Designing a nanobody against the RecR Toprim domain

This site on the Toprim domain of Gloeothece citriformis recombination protein RecR poses a mixed problem: its helices expose hydrophobic side chains beside charged and polar ones, and a binder must cover the first without stranding the second. All structures and binding outcomes here are computer predictions, not measurements.

Target: QTLCVVADSRDVIALEKTREYQGKYHVLGGVISPMDGIGPEQLNISPLVRRVSQHQIKEVILAISPSVEGETTTLYVGQLLKPFTKVTRIAFGLP

Starting nanobody: QVQLVETGGGLVQAGGSLRLSCAASGNTDNIEITGWFRQAPGKQRELVAAIRSSGQIIYADSVKGRFTISRDNTKGSVYLQMNSLKPEDTAVYYCAALAIEPGSRARLYWGRGTQVTVSS

Structure prediction before any mutation:
């Protein structure tokens, strides 16, 4: 089973319009942003870890926009999950 | 917090066996994934085997059929039985755990490692 991780529910709509992905989504609810006081514990990162550990998730696709905060979030989630499961990235929003 | 301590490393001849133990202490009830990794000199640390809270087990292709990961839920220990050892298995072996701490923070913990040396 494959899980596509996005920052915002609107990103789900955007990805569904491509018709390129048929699997399930995990919505983080934002990005890590020190400037805005948003740390990893305020996002749905722990629920993502539980979902991966408790279901047969074979691949996690990180589809987070490549802003500074988005990249930070991608690296943070990747460092937690990449040792234990296949983690790939989509260049969402890039040409 | 979680502390991980590896034991069972050492020197063994090719074809031999070793059993590594990873003892976890601290807030171990919230460990979601535990795994064994290894790092040979000049190489990147690589996954050897992992066990998820669901019981699902993953092995690296290079060790399938030779290594077995297991968990003793009573003691909170995770083991790696290594059979048919090859010189290519020589590395420092690390235990790692992905845990959910109080306050909903996911954290990756590493042990200090134990050396495994397989002589030809």
């Amino acid at each position: 089973q494959t899980l596509c991780v996005v920052a915002d529910s609107r990103d789900v709509i955007a990805l569904e319009k491509t018709r390129e992905y048929q699997g399930k989504y995990h919505v983080l609810g934002g990005v890590i942003s020190p400037m805005d006081g948003i740390g990893p514990e305020q996002l749905n990162i722990s629920p993502l870890v539980r979902r991966v550990s408790q279901h047969q998730i074979k691949e996690v696709i990180l589809a987070i926009s490549p802003s500074v905060e988005g990249e930070t979030t991608t690296l943070y989630v990747g460092q937690l999950l990449k040792p234990f499961t296949k983690v790939t990235r989509i260049a969402f929003g890039l040409p | 917090q979680v502390q991980l301590v590896e034991t069972g490393g050492g020197l063994v001849q090719a074809g031999g066996s070793l059993r590594l133990s990873c003892a976890a202490s601290g807030n171990t009830d919230n460990i979601e994934i535990t795994g064994w990794f290894r790092q040979a000199p000049g190489k990147q640390r690589e996954l050897v085997a992992a066990i998820r809270s669901s019981g699902q087990i993953i092995y690296a292709d290079s060790v399938k059929g030779r290594f077995t990961i297991s968990r003793d839920n009573t003691k909170g220990s995770v083991y790696l039985q290594m059979n048919s050892l090859k010189p290519e298995d020589t590395a420092v072996y690390y235990c790692a755990a992905l845990a959910i701490e109080p306050g909903s923070r996911a954290r990756l913990y590493w042990g200090r490692g134990t050396q495994v040396t397989v002589s030809s």

Numbering is sequential along each chain, and residues belong to the nanobody unless marked as the target's. Each variant is built on, and compared with, the best design so far.

Problem: What do S104D and A106P do in CDR3?

Solution: The variant is predicted to bind better, and both replacements are kept. D104 retains a backbone hydrogen bond to target S46 and adds a salt bridge to target R50. P106 keeps alanine's contacts with target Y76 and L80 while also packing against target I45, S46 and V49. Either gain could be responsible.

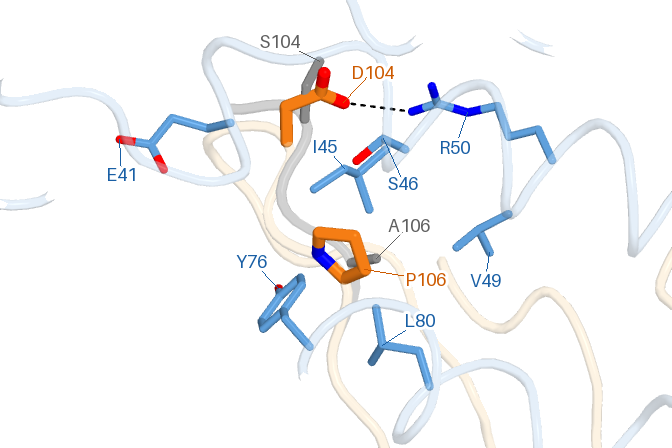
S104D and A106P by target S46, R50 and L80, with old side chains gray, new ones orange and target residues blue. The close-ups each come from a single predicted structure, whose polar contacts are dashed; some don't hold up in repeat predictions, and the text doesn't count them.

Problem: How does I33L in CDR1 fare?

Solution: It is strongly disfavored by the calculation. I33 rests against target S53 and F84, whereas leucine yields no reliable binding arrangement. Since the two are isomers, shape probably matters here.

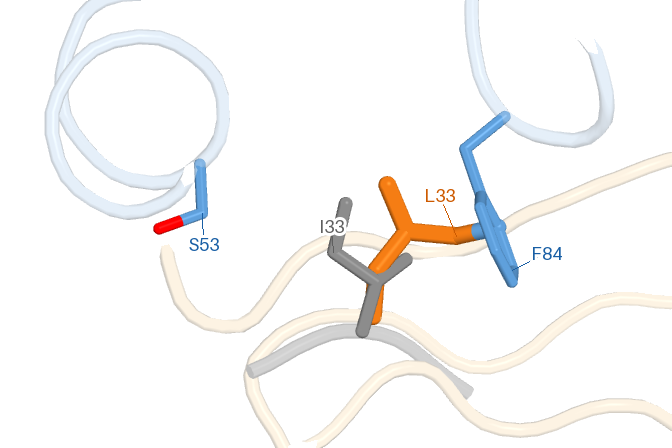
I33L beside target S53 and F84.

Problem: What if I33L comes with S54T, L98N and G103K?

Solution: Predicted binding is far worse, with no dependable model of the complex. I33L alone could account for this, though polar asparagine also seems ill suited to L98's place against target V49, L80 and F84.

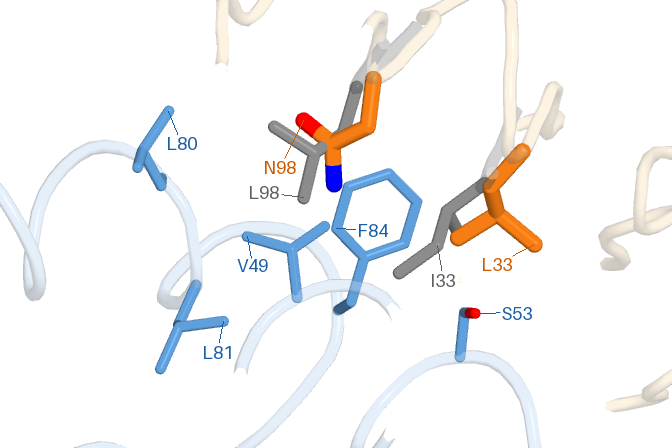
L98N and I33L near target V49, L80 and F84.

Problem: What follows from E32Q in CDR1?

Solution: The calculation favors it, and it is carried forward. Glutamine keeps the hydrogen bond to target S53, and its packing shifts from target V49 and S53 to V49 and R50. A neutral amide may be easier to bury there.

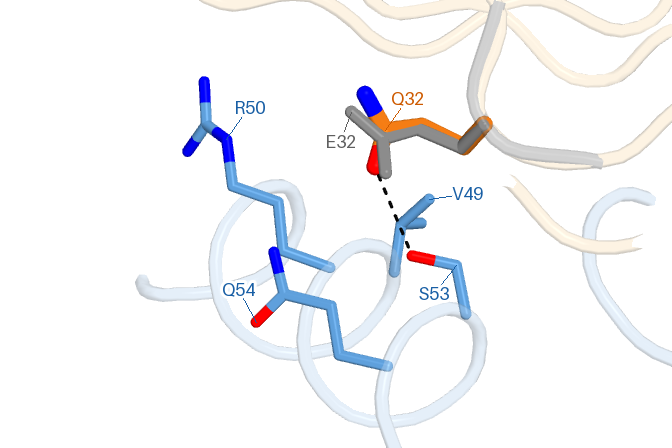
E32Q with target V49, R50 and S53.

Problem: How do I33W, R52N, S53T and P106N fare together?

Solution: They are strongly disfavored, and the nanobody cannot be placed with confidence. The replacements remove the packing side chains I33 and P106, plus the arginine that bonds to the backbone of target V52 and I57. No single cause is isolated.

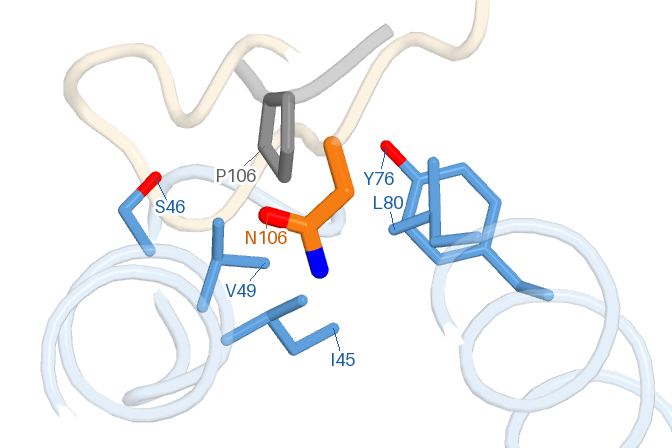
P106N, overlaid on the earlier pose, near target I45, V49 and L80.

Problem: What about A50I with I100E?

Solution: This pair is predicted to bind far worse, and its pose is uncertain. A50 only grazes target F84, but I100 in CDR3 lies against target S46, V49 and R50, where burying a carboxylate may be costly.

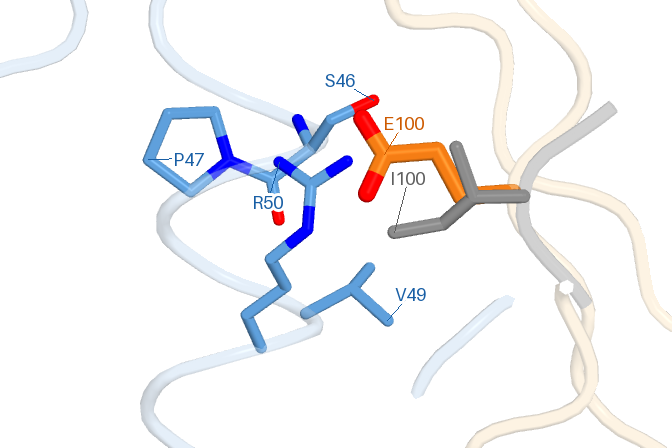
I100E, overlaid on the earlier pose, near target S46, V49 and R50.

Problem: What is the effect of I33V, S53G, G103A and R107K?

Solution: The variant is disfavored. V33 still meets target F84 but loses target S53, which may outweigh the backbone hydrogen bonds G53 gains to that serine. Positions 103 and 107 remain peripheral.

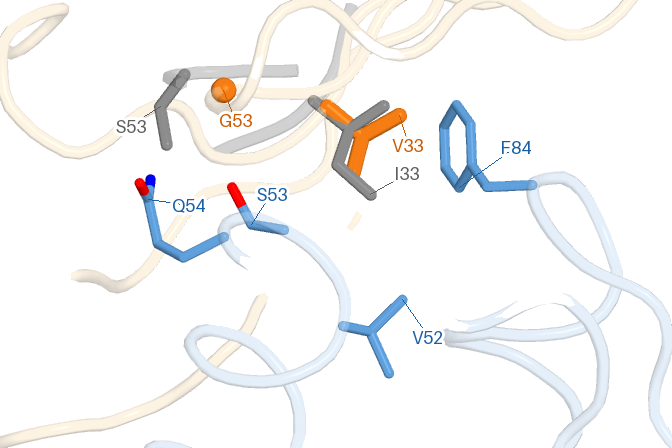
S53G and I33V by target S53, Q54 and F84.

Problem: What happens with N30D and A50D?

Solution: Predicted binding improves, and both are kept. Position 30 in CDR1, previously without a steady partner, forms a salt bridge with target R50, while D50 in CDR2 packs more closely on target F84. The charge pair is a plausible but unproven cause.

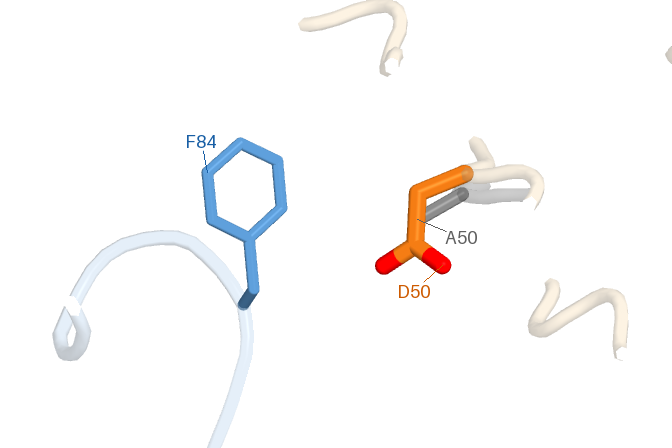
A50D beside target F84.

Problem: How does CDR3 respond to L98M and P106S?

Solution: The calculation strongly disfavors them and finds no trustworthy pose. L98 and P106 both cover target V49 and L80, a hydrophobic surface that flexible methionine and small, polar serine may fit poorly.

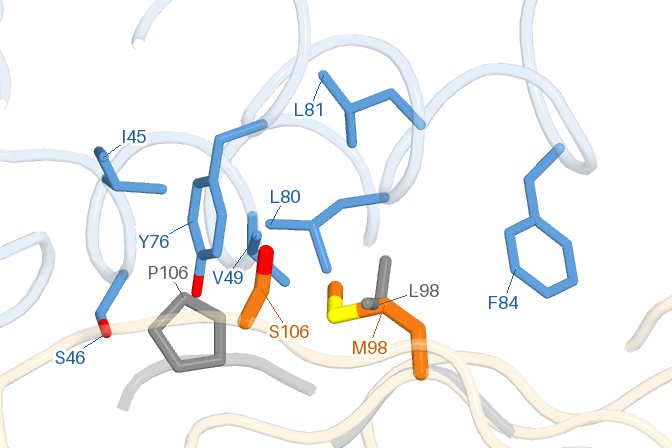
P106S and L98M, overlaid on the earlier pose, near target V49, L80 and F84.

Problem: What do R52H and I100V do?

Solution: Modelled binding is far worse, with no settled placement. Both side chains shorten, possibly costing R52's hydrogen bond to the target F84 backbone and I100's packing around target V49.

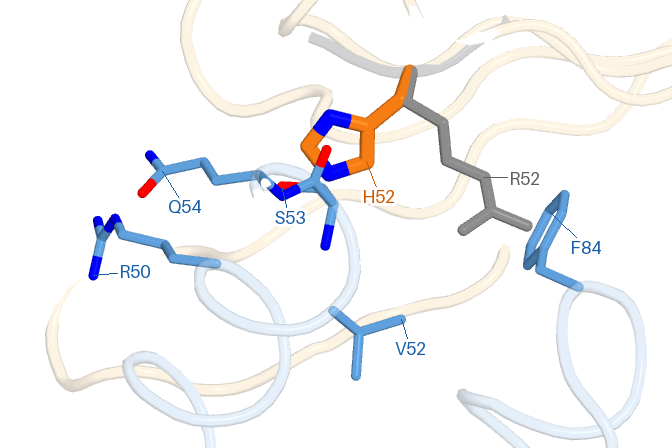
R52H, overlaid on the earlier pose, near target S53 and F84.

Problem: How does L98Y fare alone?

Solution: It is predicted to bind far worse and gives no credible complex. The space leucine fills between target V49, L80 and F84 probably cannot accept a large ring bearing a hydroxyl.

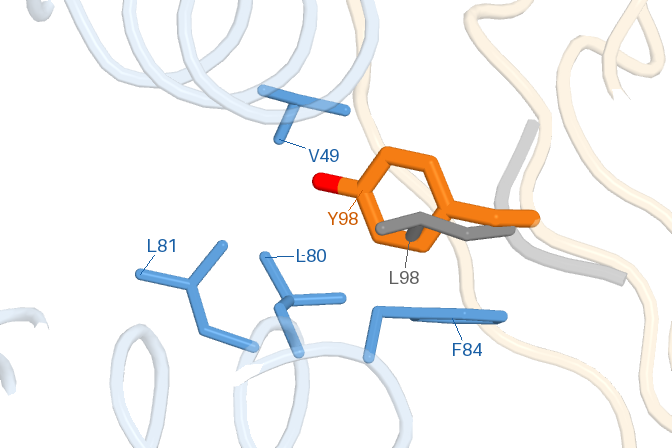
L98Y among target V49, L80, L81 and F84.

Problem: What comes of Q32N with S54Q?

Solution: The pair is strongly disfavored. The shorter N32 loses its packing on target V49 and R50 and its hydrogen bond to target S53. Glutamine at 54 gives up serine's bond to the target S53 backbone, and D30's salt bridge also disappears.

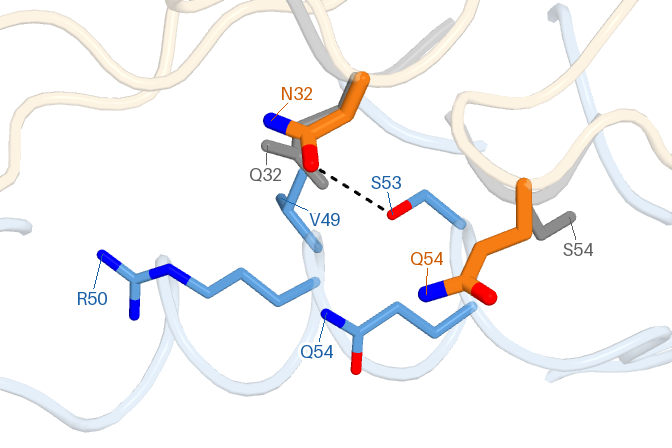
Q32N and S54Q by target V49, R50, S53 and Q54.

Problem: What results from D50A, S54G, I58R and L108I?

Solution: The variant is predicted to bind better, so all four are kept, restoring alanine at 50. G54 bonds backbone to backbone with target S53, I108 adds target L80 to its contacts with target P83 and F84, and R52 trades its bond to the target F84 backbone for bonds to target H55 and I57. A50 and R58 merely brush target F84. The credit cannot be divided.

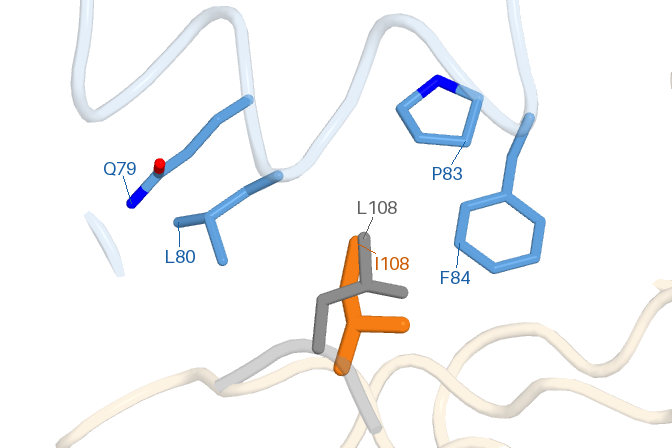
L108I with target L80, P83 and F84.

Problem: What about G35R and G54L?

Solution: Predicted binding falls sharply, leaving the pose unresolved. G35 sits at the edge of target F84 and G54 bonds to the target S53 backbone, so either may lack room for a large side chain.

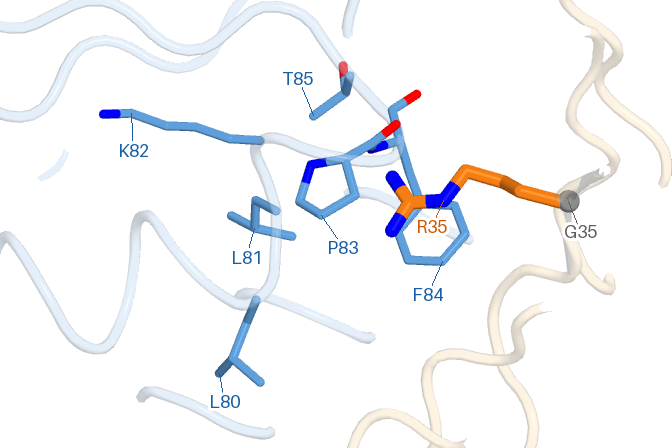
G35R, overlaid on the earlier pose, near target P83 and F84.

Problem: How do Q32H, S53Y, Q56T and G103K fare?

Solution: The calculation disfavors them. H32 still bonds to target S53 but leaves target V49, and Y53 loses serine's hydrogen bonds to target S53 and Q54. These losses likely matter more than positions 56 and 103, which stay marginal.

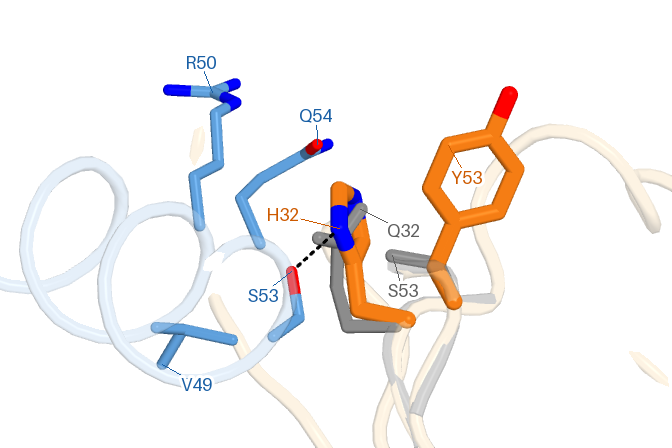
Q32H and S53Y by target V49, R50, S53 and Q54.

Problem: What is the effect of G54Q with D104F?

Solution: This variant is predicted to bind far worse. F104 has no lasting contact, forfeiting the salt bridge to target R50 and the bond to target S46. Glutamine at 54 packs against target Q54 but loses glycine's backbone bond.

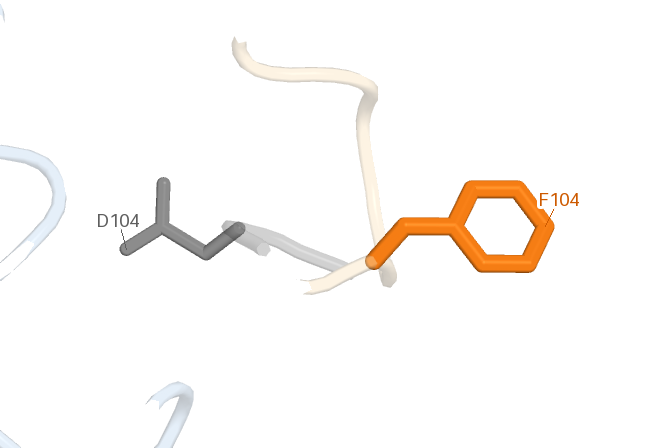
D104F, with the old binder overlaid on the new pose.

Problem: What does Q56L do in CDR2?

Solution: Predicted binding is essentially unchanged, and glutamine stays. Both side chains only skim the target loop around Q56 and I57, which may explain the tolerance, although R52 loses its bond to target H55.

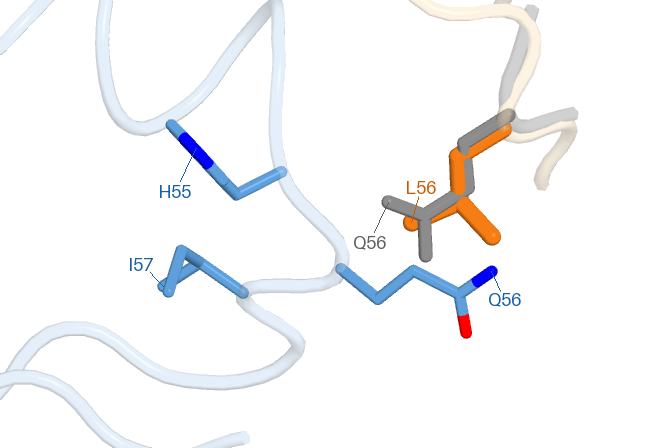
Q56L beside target H55, Q56 and I57.

The best design overall carries N30D, E32Q, S54G, I58R, S104D, A106P and L108I. It has a confidently modelled interface and is predicted to bind far better than the start.

Final nanobody: QVQLVETGGGLVQAGGSLRLSCAASGNTDDIQITGWFRQAPGKQRELVAAIRSGGQIRYADSVKGRFTISRDNTKGSVYLQMNSLKPEDTAVYYCAALAIEPGDRPRIYWGRGTQVTVSS

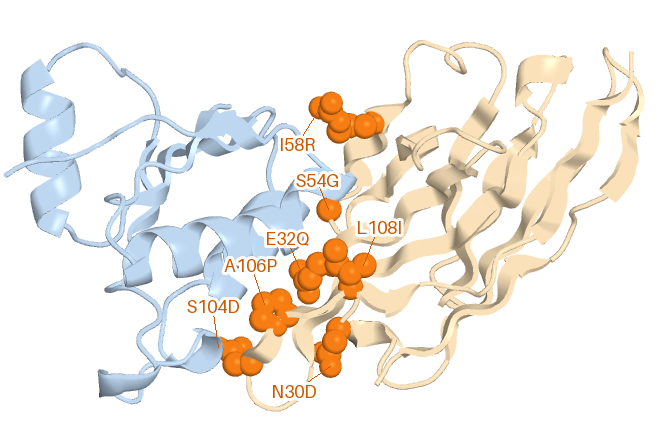
The final complex, with the target pale blue, the binder pale orange and side chains that differ from the start as orange spheres.

The predictions favor closely fitted hydrophobic side chains over target V49, L80, P83 and F84, supplied by I33, framework F37, L98, I100, P106 and I108. Around them, they favor neutral glutamine at 32, aspartate at 104 facing target R50, a long arginine at 52 reaching the target backbone, and small residues at 53 and 54 that hydrogen bond to target S53.

They most clearly disfavor leucine at 33 and tyrosine at 98, each tested alone. Combined replacements also suggest avoiding bulk at 35, 53 and 54, shorter side chains at 32 and 52, polar residues at 100 and 106, and loss of the acid at 104.